Substitutions in a nanobody against a thiol-disulfide isomerase

The target is a thiol-disulfide isomerase from Bacteroidota, or possibly one domain of it. The site combines a helix, the edge of a strand, and loops bearing aromatic and charged side chains.

Target sequence: MKLLSIFFLSFFLSGNTWVLDINQAESVAKENHKYILINFSGSDWCGPCIRTHKEIFEKEAFENYADKNLVLVRADFPRLKKNQLPTEQLKKNNELAVKYNPEGDFPLTVLTDEDGKVIKEWKGFPNCSSEDFVKQVTDAIR

Starting nanobody: DVQLQESGGGLVQAGGSLRLSCAASGSVSSLNLMGWWRQAPGKEREFVARILLGVLKALADSVKGRFTISIDSAENTLALQMNRLKPEDTAVYYCFASSRGSYWGQGTQVTVSS

Predicted complex (target, then binder):
């Protein structure tokens, strides 16, 4: 039955979808009147980056809020050869970092409007719960 | 803490070349980024070039094809090779480094005469 197939995909796919292309993210955000959250991460070397993902982005409070209100953009910079990104993706991440992460902070989380205008930044682990992070996002948008 | 010392600035005619150096000392193993910013008289400080995570280079559009950034990791020395200099390149050039905090050098003057 189609409902069982959809249900099976839901069990297999946990968490939110993270977009890898800022231009695609802006198009989706404009069409759906959402804000954009950009996260710069070192997934295989940056402890605070891994902690931010685990303690904030993987929690239900953030996932539910983001599904309705945000387009999520991932800019990862892995160092291990086994985790190497395609050359074109790393180039996109590098260019995005010039614009939004000029000081090279890891992690850095940037909230923008649908046109990419910066509203708020979190340098490092946000040092709060997932619920408190969502509150900070909602407060910044008001 | 990280200390940054620039050198290599000076006066040069348009079309000429200069090589800037920035020696980093102190807690250098944790640096995520090293780069160059510049500030012309009456203007805001602007991005010139940087190396992210020791390998990812980026240059401002205004200097692409003319400037080259490199790092000597053995000496923790960042270099900016500036070729085909223009009067518009006249500025104080600042070395910048980042880890958990931001660190700036004192700056070195580059003057390009027409």
């Amino acid at each position: 039955m189609k409902l069982l197939s959809i249900f099976f995909l839901s069990f297999f796919l946990s968490g939110n979808t993270w977009v890898l292309d800022i231009n695609q993210a802006e198009s989706v955000a404009k069409e759906n009147h959402k804000y954009i959250l950009i996260n710069f991460s070192g997934s295989d070397w940056c402890g605070p980056c891994i902690r931010t993902h685990k303690e904030i982005f993987e929690k239900e409070a953030f996932e539910n809020y983001a599904d309705k209100n945000l387009v999520l953009v991932r800019a990862d910079f892995p160092r291990l050869k086994k985790n190497q990104l395609p050359t074109e993706q790393l180039k996109k991440n590098n260019e995005l970092a010039v614009k939004y992460n000029p000081e090279g902070d890891f992690p850095l989380t940037v909230l923008t409007d649908e046109d990419g205008k910066v509203i708020k930044e979190w340098k490092g682990f946000p040092n709060c719960s997932s619920e408190d992070f969502v509150k900070q996002v909602t407060d910044a948008i008001r | 803490d990280v200390q940054l010392q620039e050198s290599g600035g000076g006066l040069v005619q348009a079309g000429g070349s200069l090589r800037l150096s920035c020696a980093a000392s102190g807690s250098v193993s944790s640096l995520n980024l090293m780069g160059w910013w510049r500030q012309a008289p009456g203007k805001e400080r602007e991005f010139v070039a940087r190396i992210l995570l020791g390998v990812l280079k980026a240059l401002a559009d205004s200097v692409k094809g003319r400037f080259t950034i490199s790092i000597d990791s053995a000496e923790n020395t960042l270099a900016l090779q500036m070729n085909r200099l223009k009067p518009e390149d006249t500025a104080v050039y600042y070395c910048f480094a980042s880890s958990r905090g931001s660190y700036w050098g004192q700056g070195t003057q580059v003057t390009v005469s027409s």

Numbering is sequential along each chain and follows no antibody scheme. The nanobody's CDR2 loop meets target Trp45, Phe77 and Phe106 and the helix around Asn94, while CDR1 and CDR3 meet the target loop around Glu103. Each round alters the reference, the best nanobody so far. All structures and outcomes are computed rather than measured, so they may be mistaken.

Problem: What follows from changing serine 102 to arginine in CDR3?

Solution: Predicted binding is stronger, and this variant becomes the reference. Serine hydrogen-bonds to target Glu103, whereas arginine rests against it and forms salt bridges with Glu103 and Asp105. Pairing with these acids probably outweighs repulsion from nearby target Lys123.

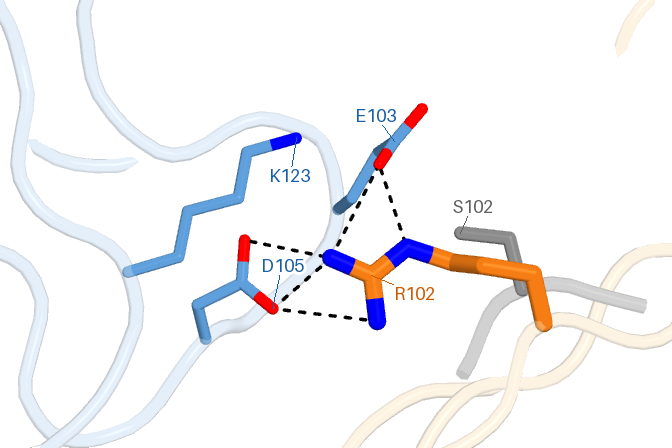
Serine 102 (gray) to arginine (orange), with target Glu103, Asp105 and Lys123 (blue). Each close-up shows one of several predicted models, with close polar atoms joined by dashes; the text goes by what most predictions agree on, which may be fewer bonds.

Problem: How does CDR2 respond to arginine 50 to glutamine, leucine 56 to lysine and lysine 57 to arginine?

Solution: The variant ranks far worse and has no reliable placement on the target. In the reference, binder Arg50 and the backbone at 57 hydrogen-bond to target Asn94, while Leu56 lies against target Phe77 and Leu90. Shortening the arginine and charging a hydrophobic contact could both hurt.

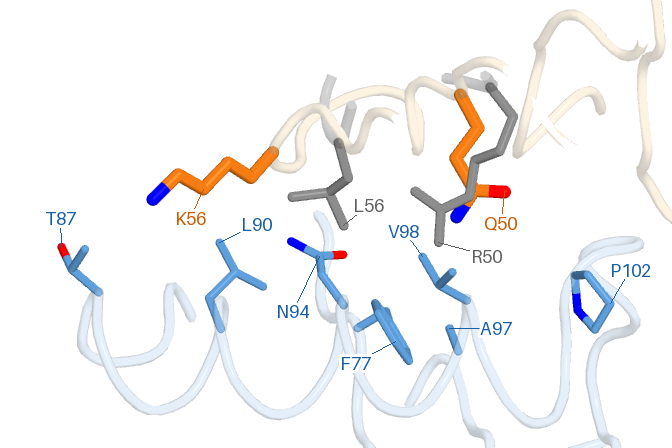
Leucine 56 to lysine and arginine 50 to glutamine, near target Phe77, Leu90 and Asn94.

Problem: What about leucine 33 to arginine in CDR1, with arginine 50 to aspartate and leucine 53 to aspartate in CDR2?

Solution: Predicted binding is far weaker, and the pose is uncertain. Binder Leu33 ordinarily touches target Glu103 and Gly104, and Leu53 nestles against target Trp45, Phe77 and Phe106. Burying aspartate among those rings is plausibly costly, though its effect is not isolated.

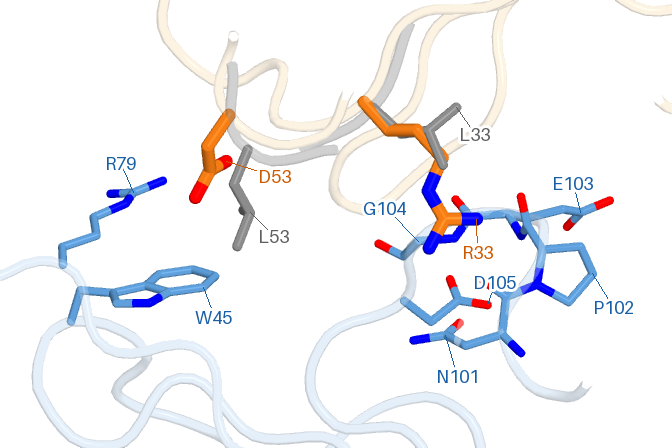
Leucine 33 to arginine and leucine 53 to aspartate, overlaid on the earlier pose near target Trp45 and Glu103.

Problem: How do arginine 50 to lysine, leucine 52 to phenylalanine and lysine 57 to tyrosine fare in CDR2?

Solution: The calculation strongly disfavors them and finds no dependable pose. Lysine keeps arginine's charge but may miss its hydrogen bonds to target Asn94. Phenylalanine may crowd the space where leucine meets target Phe77 and Phe106.

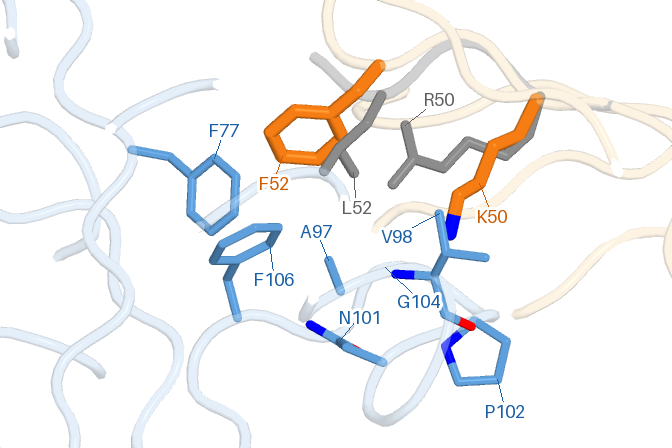
Leucine 52 to phenylalanine and arginine 50 to lysine, overlaid on the earlier pose near target Phe77, Val98 and Phe106.

Problem: What if leucine 33 to methionine accompanies serine 99 to aspartate and arginine 102 to isoleucine?

Solution: This is a far poorer predicted binder, with an unresolved interface. Isoleucine cannot form arginine's salt bridges to target Glu103 and Asp105. Binder Ser99, in CDR3, grazes target Asp105, so an acid there might add repulsion.

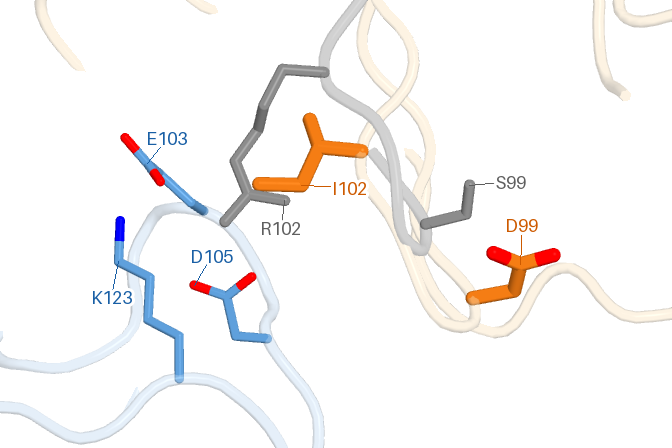
Arginine 102 to isoleucine and serine 99 to aspartate, near target Glu103 and Asp105.

Problem: What comes of arginine 50 to proline and alanine 58 to serine in CDR2, plus serine 98 to glycine in CDR3?

Solution: They are predicted to impair binding greatly, leaving no trustworthy pose. Binder Ala58 only brushes target Asn94 and Val98. The other substitutions remove side chains that hydrogen-bond to target Asn94 and the Glu103 backbone, which may loosen both loops.

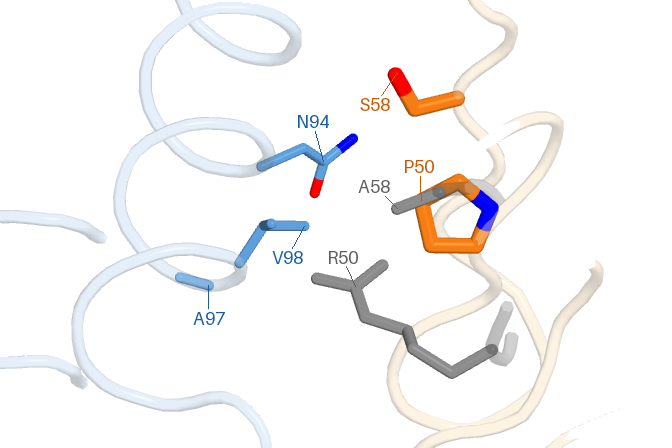
Arginine 50 to proline and alanine 58 to serine, near target Asn94 and Val98.

Problem: How does CDR3 take phenylalanine 96 to methionine, serine 99 to phenylalanine and arginine 102 to tyrosine?

Solution: The design ranks far worse and cannot be placed with confidence. It gives up the ring resting on target Glu103 and the arginine's salt bridges, while adding bulk beside target Asp105. Any of these could contribute.

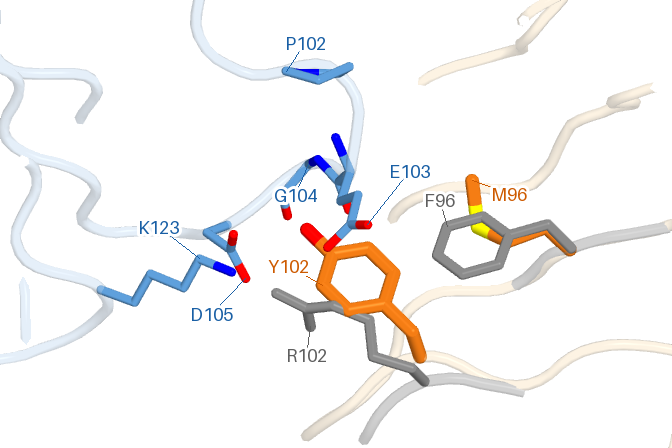
Arginine 102 to tyrosine and phenylalanine 96 to methionine, overlaid on the earlier pose near target Glu103 and Asp105.

Problem: What is the effect of leucine 33 to isoleucine, leucine 56 to methionine and serine 98 to threonine?

Solution: Predicted binding is much weaker, and the nanobody shifts. Methionine keeps contact with target Phe77 and Leu90, but isoleucine trades target Glu103 for Phe106, and threonine loses serine's bond to the Glu103 backbone. Binder Leu53 also leaves target Phe77 and Phe106. Branching near the backbone at 33 or 98 may fit poorly.

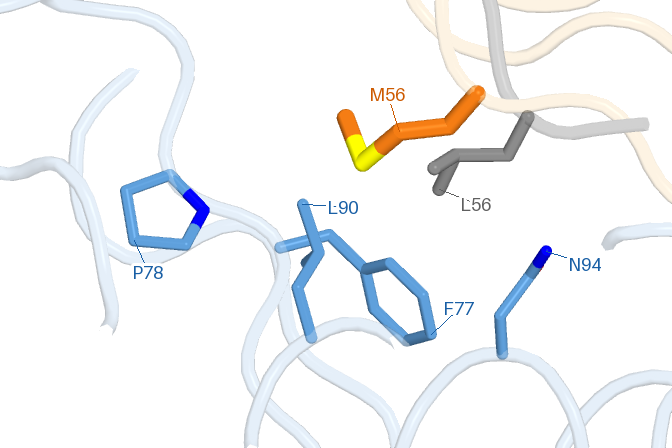
Leucine 56 to methionine, near target Phe77 and Leu90.

Problem: Where do leucine 33 to isoleucine, leucine 52 to lysine and serine 98 to isoleucine lead?

Solution: The result is a much poorer predicted binder without a settled pose. Likely liabilities are a charge where leucine meets target Phe77 and Phe106, and loss of the hydroxyl that bonds to the target's Glu103 backbone.

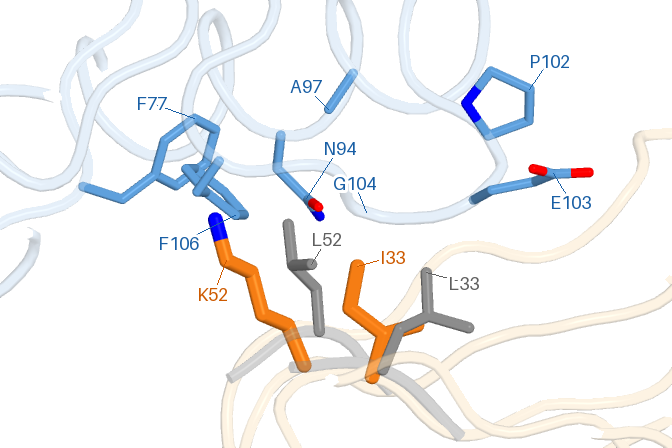
Leucine 52 to lysine and leucine 33 to isoleucine, overlaid on the earlier pose near target Phe77, Glu103 and Phe106.

Problem: What happens with leucine 52 to proline, leucine 56 to proline and serine 98 to valine?

Solution: The combination is heavily disfavored by the calculation, and its contacts are uncertain. Prolines restrict the backbone and may distort CDR2 where the leucines cover target Phe77, Leu90 and Phe106. Valine also lacks serine's hydrogen-bonding hydroxyl.

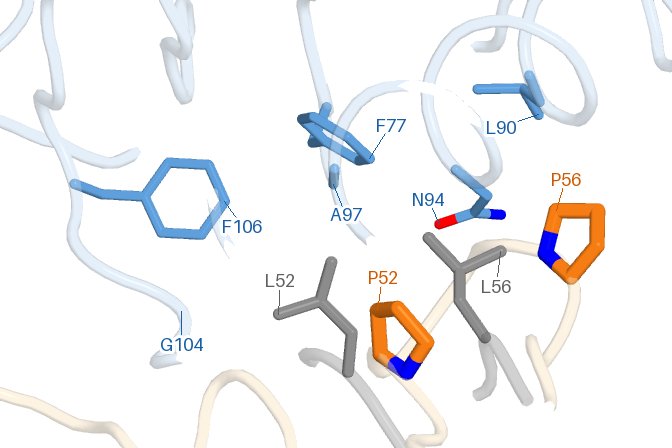
Leucines 52 and 56 to proline, near target Phe77, Leu90 and Phe106.

Problem: How do leucine 33 to phenylalanine, arginine 50 to glycine and leucine 53 to arginine compare with the reference?

Solution: They rank far worse, yielding no credible pose. Glycine has no side chain to reach target Asn94, arginine brings charge to the aromatic patch, and phenylalanine may crowd target Glu103 and Gly104. Their effects cannot be separated.

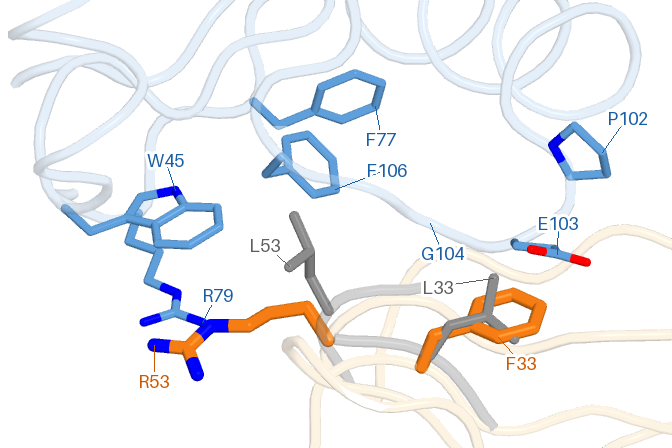
Leucine 53 to arginine and leucine 33 to phenylalanine, overlaid on the earlier pose near target Trp45, Phe77 and Glu103.

Problem: What do valine 55 to serine and alanine 58 to glycine in CDR2 do alongside arginine 102 to lysine?

Solution: They are predicted to improve binding, and all enter the reference. Lysine keeps the salt bridges to target Glu103 and Asp105, glycine skims target Val98, and position 55 makes no lasting contact either way. Binder framework residues gain packing, Trp37 against target Pro102 and Glu103, and Phe47 against target Val98, although some contacts with target Gly104 and Phe106 lapse. Glycine may let the framework settle closer.

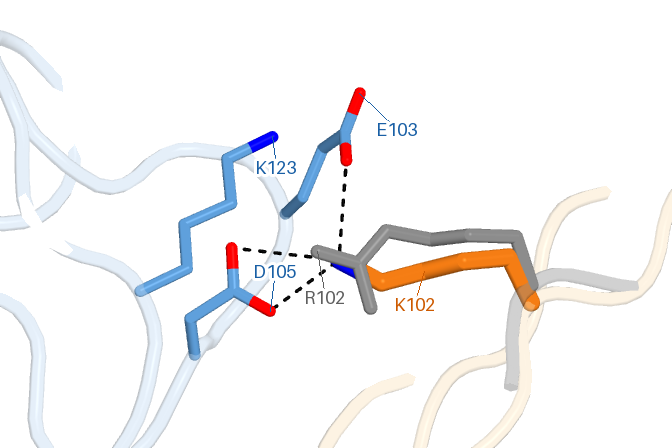
Arginine 102 to lysine, near target Glu103, Asp105 and Lys123.

Problem: What does phenylalanine 96 to tyrosine do alone?

Solution: Predicted binding is about the same, so the reference keeps phenylalanine. Tyrosine still rests on target Glu103 and adds a hydrogen bond to its backbone. Elsewhere, binder Asn32 gains contacts while binder Leu33 and Leu53 lose some, so the changes may cancel.

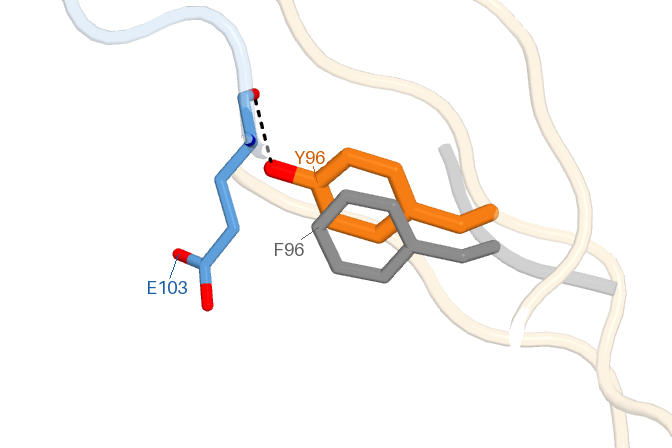
Phenylalanine 96 to tyrosine, beside target Glu103.

Problem: What results from leucine 33 to alanine and methionine 34 to isoleucine in CDR1, with lysine 102 to tyrosine?

Solution: This better predicted binder becomes the reference. Tyrosine replaces the salt bridges by lying against target Glu103 and Asp105 and hydrogen-bonding to Asp105 and Lys123, plausibly relieving repulsion from that lysine. Alanine touches the target loop more lightly than leucine, and position 34 stays out of steady contact. Binder Asn32 regains its bond to the target's Gly104 backbone, and binder Leu53 returns to target Phe106. The same tyrosine appears in an earlier, disfavored combination, so the credit belongs to the whole set.

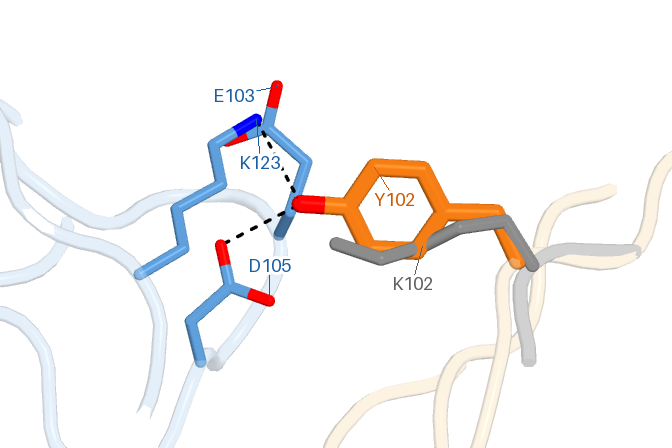
Lysine 102 to tyrosine, near target Glu103, Asp105 and Lys123.

Problem: How do leucine 52 to isoleucine, glycine 58 to alanine and tyrosine 102 to glutamine fare?

Solution: Predicted binding is far weaker. Alanine presses on target Val98, but isoleucine loses target Phe77. Glutamine hydrogen-bonds to target Glu103 and Asp105 without tyrosine's packing or its bond to target Lys123. Binder Asn32 and Ser98 also lose their bonds to the target backbone, suggesting a poorer overall fit.

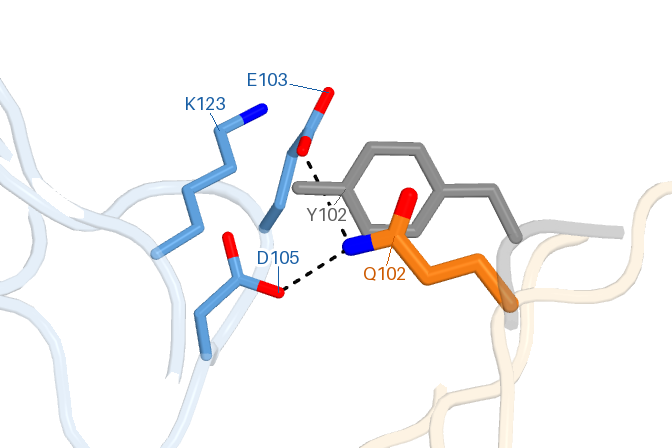
Tyrosine 102 to glutamine, near target Glu103, Asp105 and Lys123.

Problem: What about glycine 58 to alanine by itself?

Solution: It ranks worse, so glycine stays. Glycine grazes target Val98, and alanine grazes both Val98 and Asn94. Such faint contacts do not explain the difference.

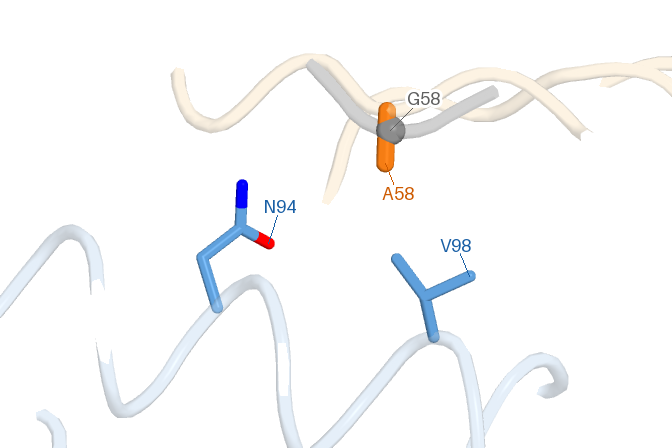
Glycine 58 to alanine, near target Asn94 and Val98.

Problem: What follows from leucine 53 to tryptophan?

Solution: The calculation strongly disfavors it. Tryptophan keeps leucine's contacts with target Trp45, Phe77 and Phe106 and adds Arg79. However, binder Asn32 loses its bond to target Gly104, and binder Leu52 leaves target Phe106. The larger side chain may displace its neighbors.

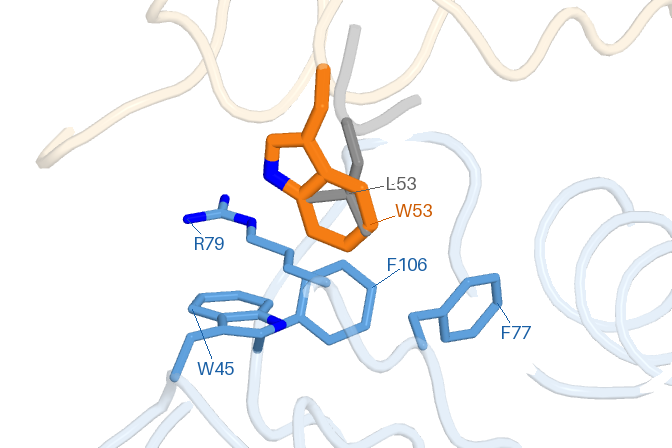
Leucine 53 to tryptophan, near target Trp45, Phe77, Arg79 and Phe106.

The best design overall comes from round 14 and ranks far better than the start, with a confidently predicted interface. It carries leucine 33 to alanine, methionine 34 to isoleucine, valine 55 to serine, alanine 58 to glycine and serine 102 to tyrosine.

Final nanobody: DVQLQESGGGLVQAGGSLRLSCAASGSVSSLNAIGWWRQAPGKEREFVARILLGSLKGLADSVKGRFTISIDSAENTLALQMNRLKPEDTAVYYCFASSRGYYWGQGTQVTVSS

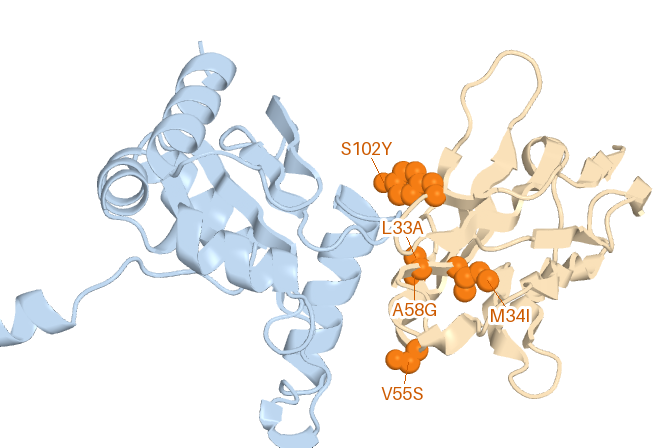
The final complex, with the target pale blue, the binder pale orange and side chains that differ from the start as orange spheres.

The predictions favor binder leucines at 52, 53 and 56 against the target's aromatic patch and adjoining helix, arginine at 50 to hydrogen-bond with target Asn94, and glycine over alanine at 58. The binder's framework Trp37 and Phe47 cover the surface around target Pro102. Along the target's acidic loop, the favored binder offers hydrogen bonds from Asn32 and Ser98, an aromatic ring at 96, and a side chain at 102 that engages both acids: arginine, lysine or, together with binder Ala33 and Ile34, tyrosine.

The predictions argue against tryptophan at binder position 53. They also disfavor charges or prolines in place of the CDR2 leucines, and replacement of binder Arg50 or Ser98, although those lessons rest on combined substitutions.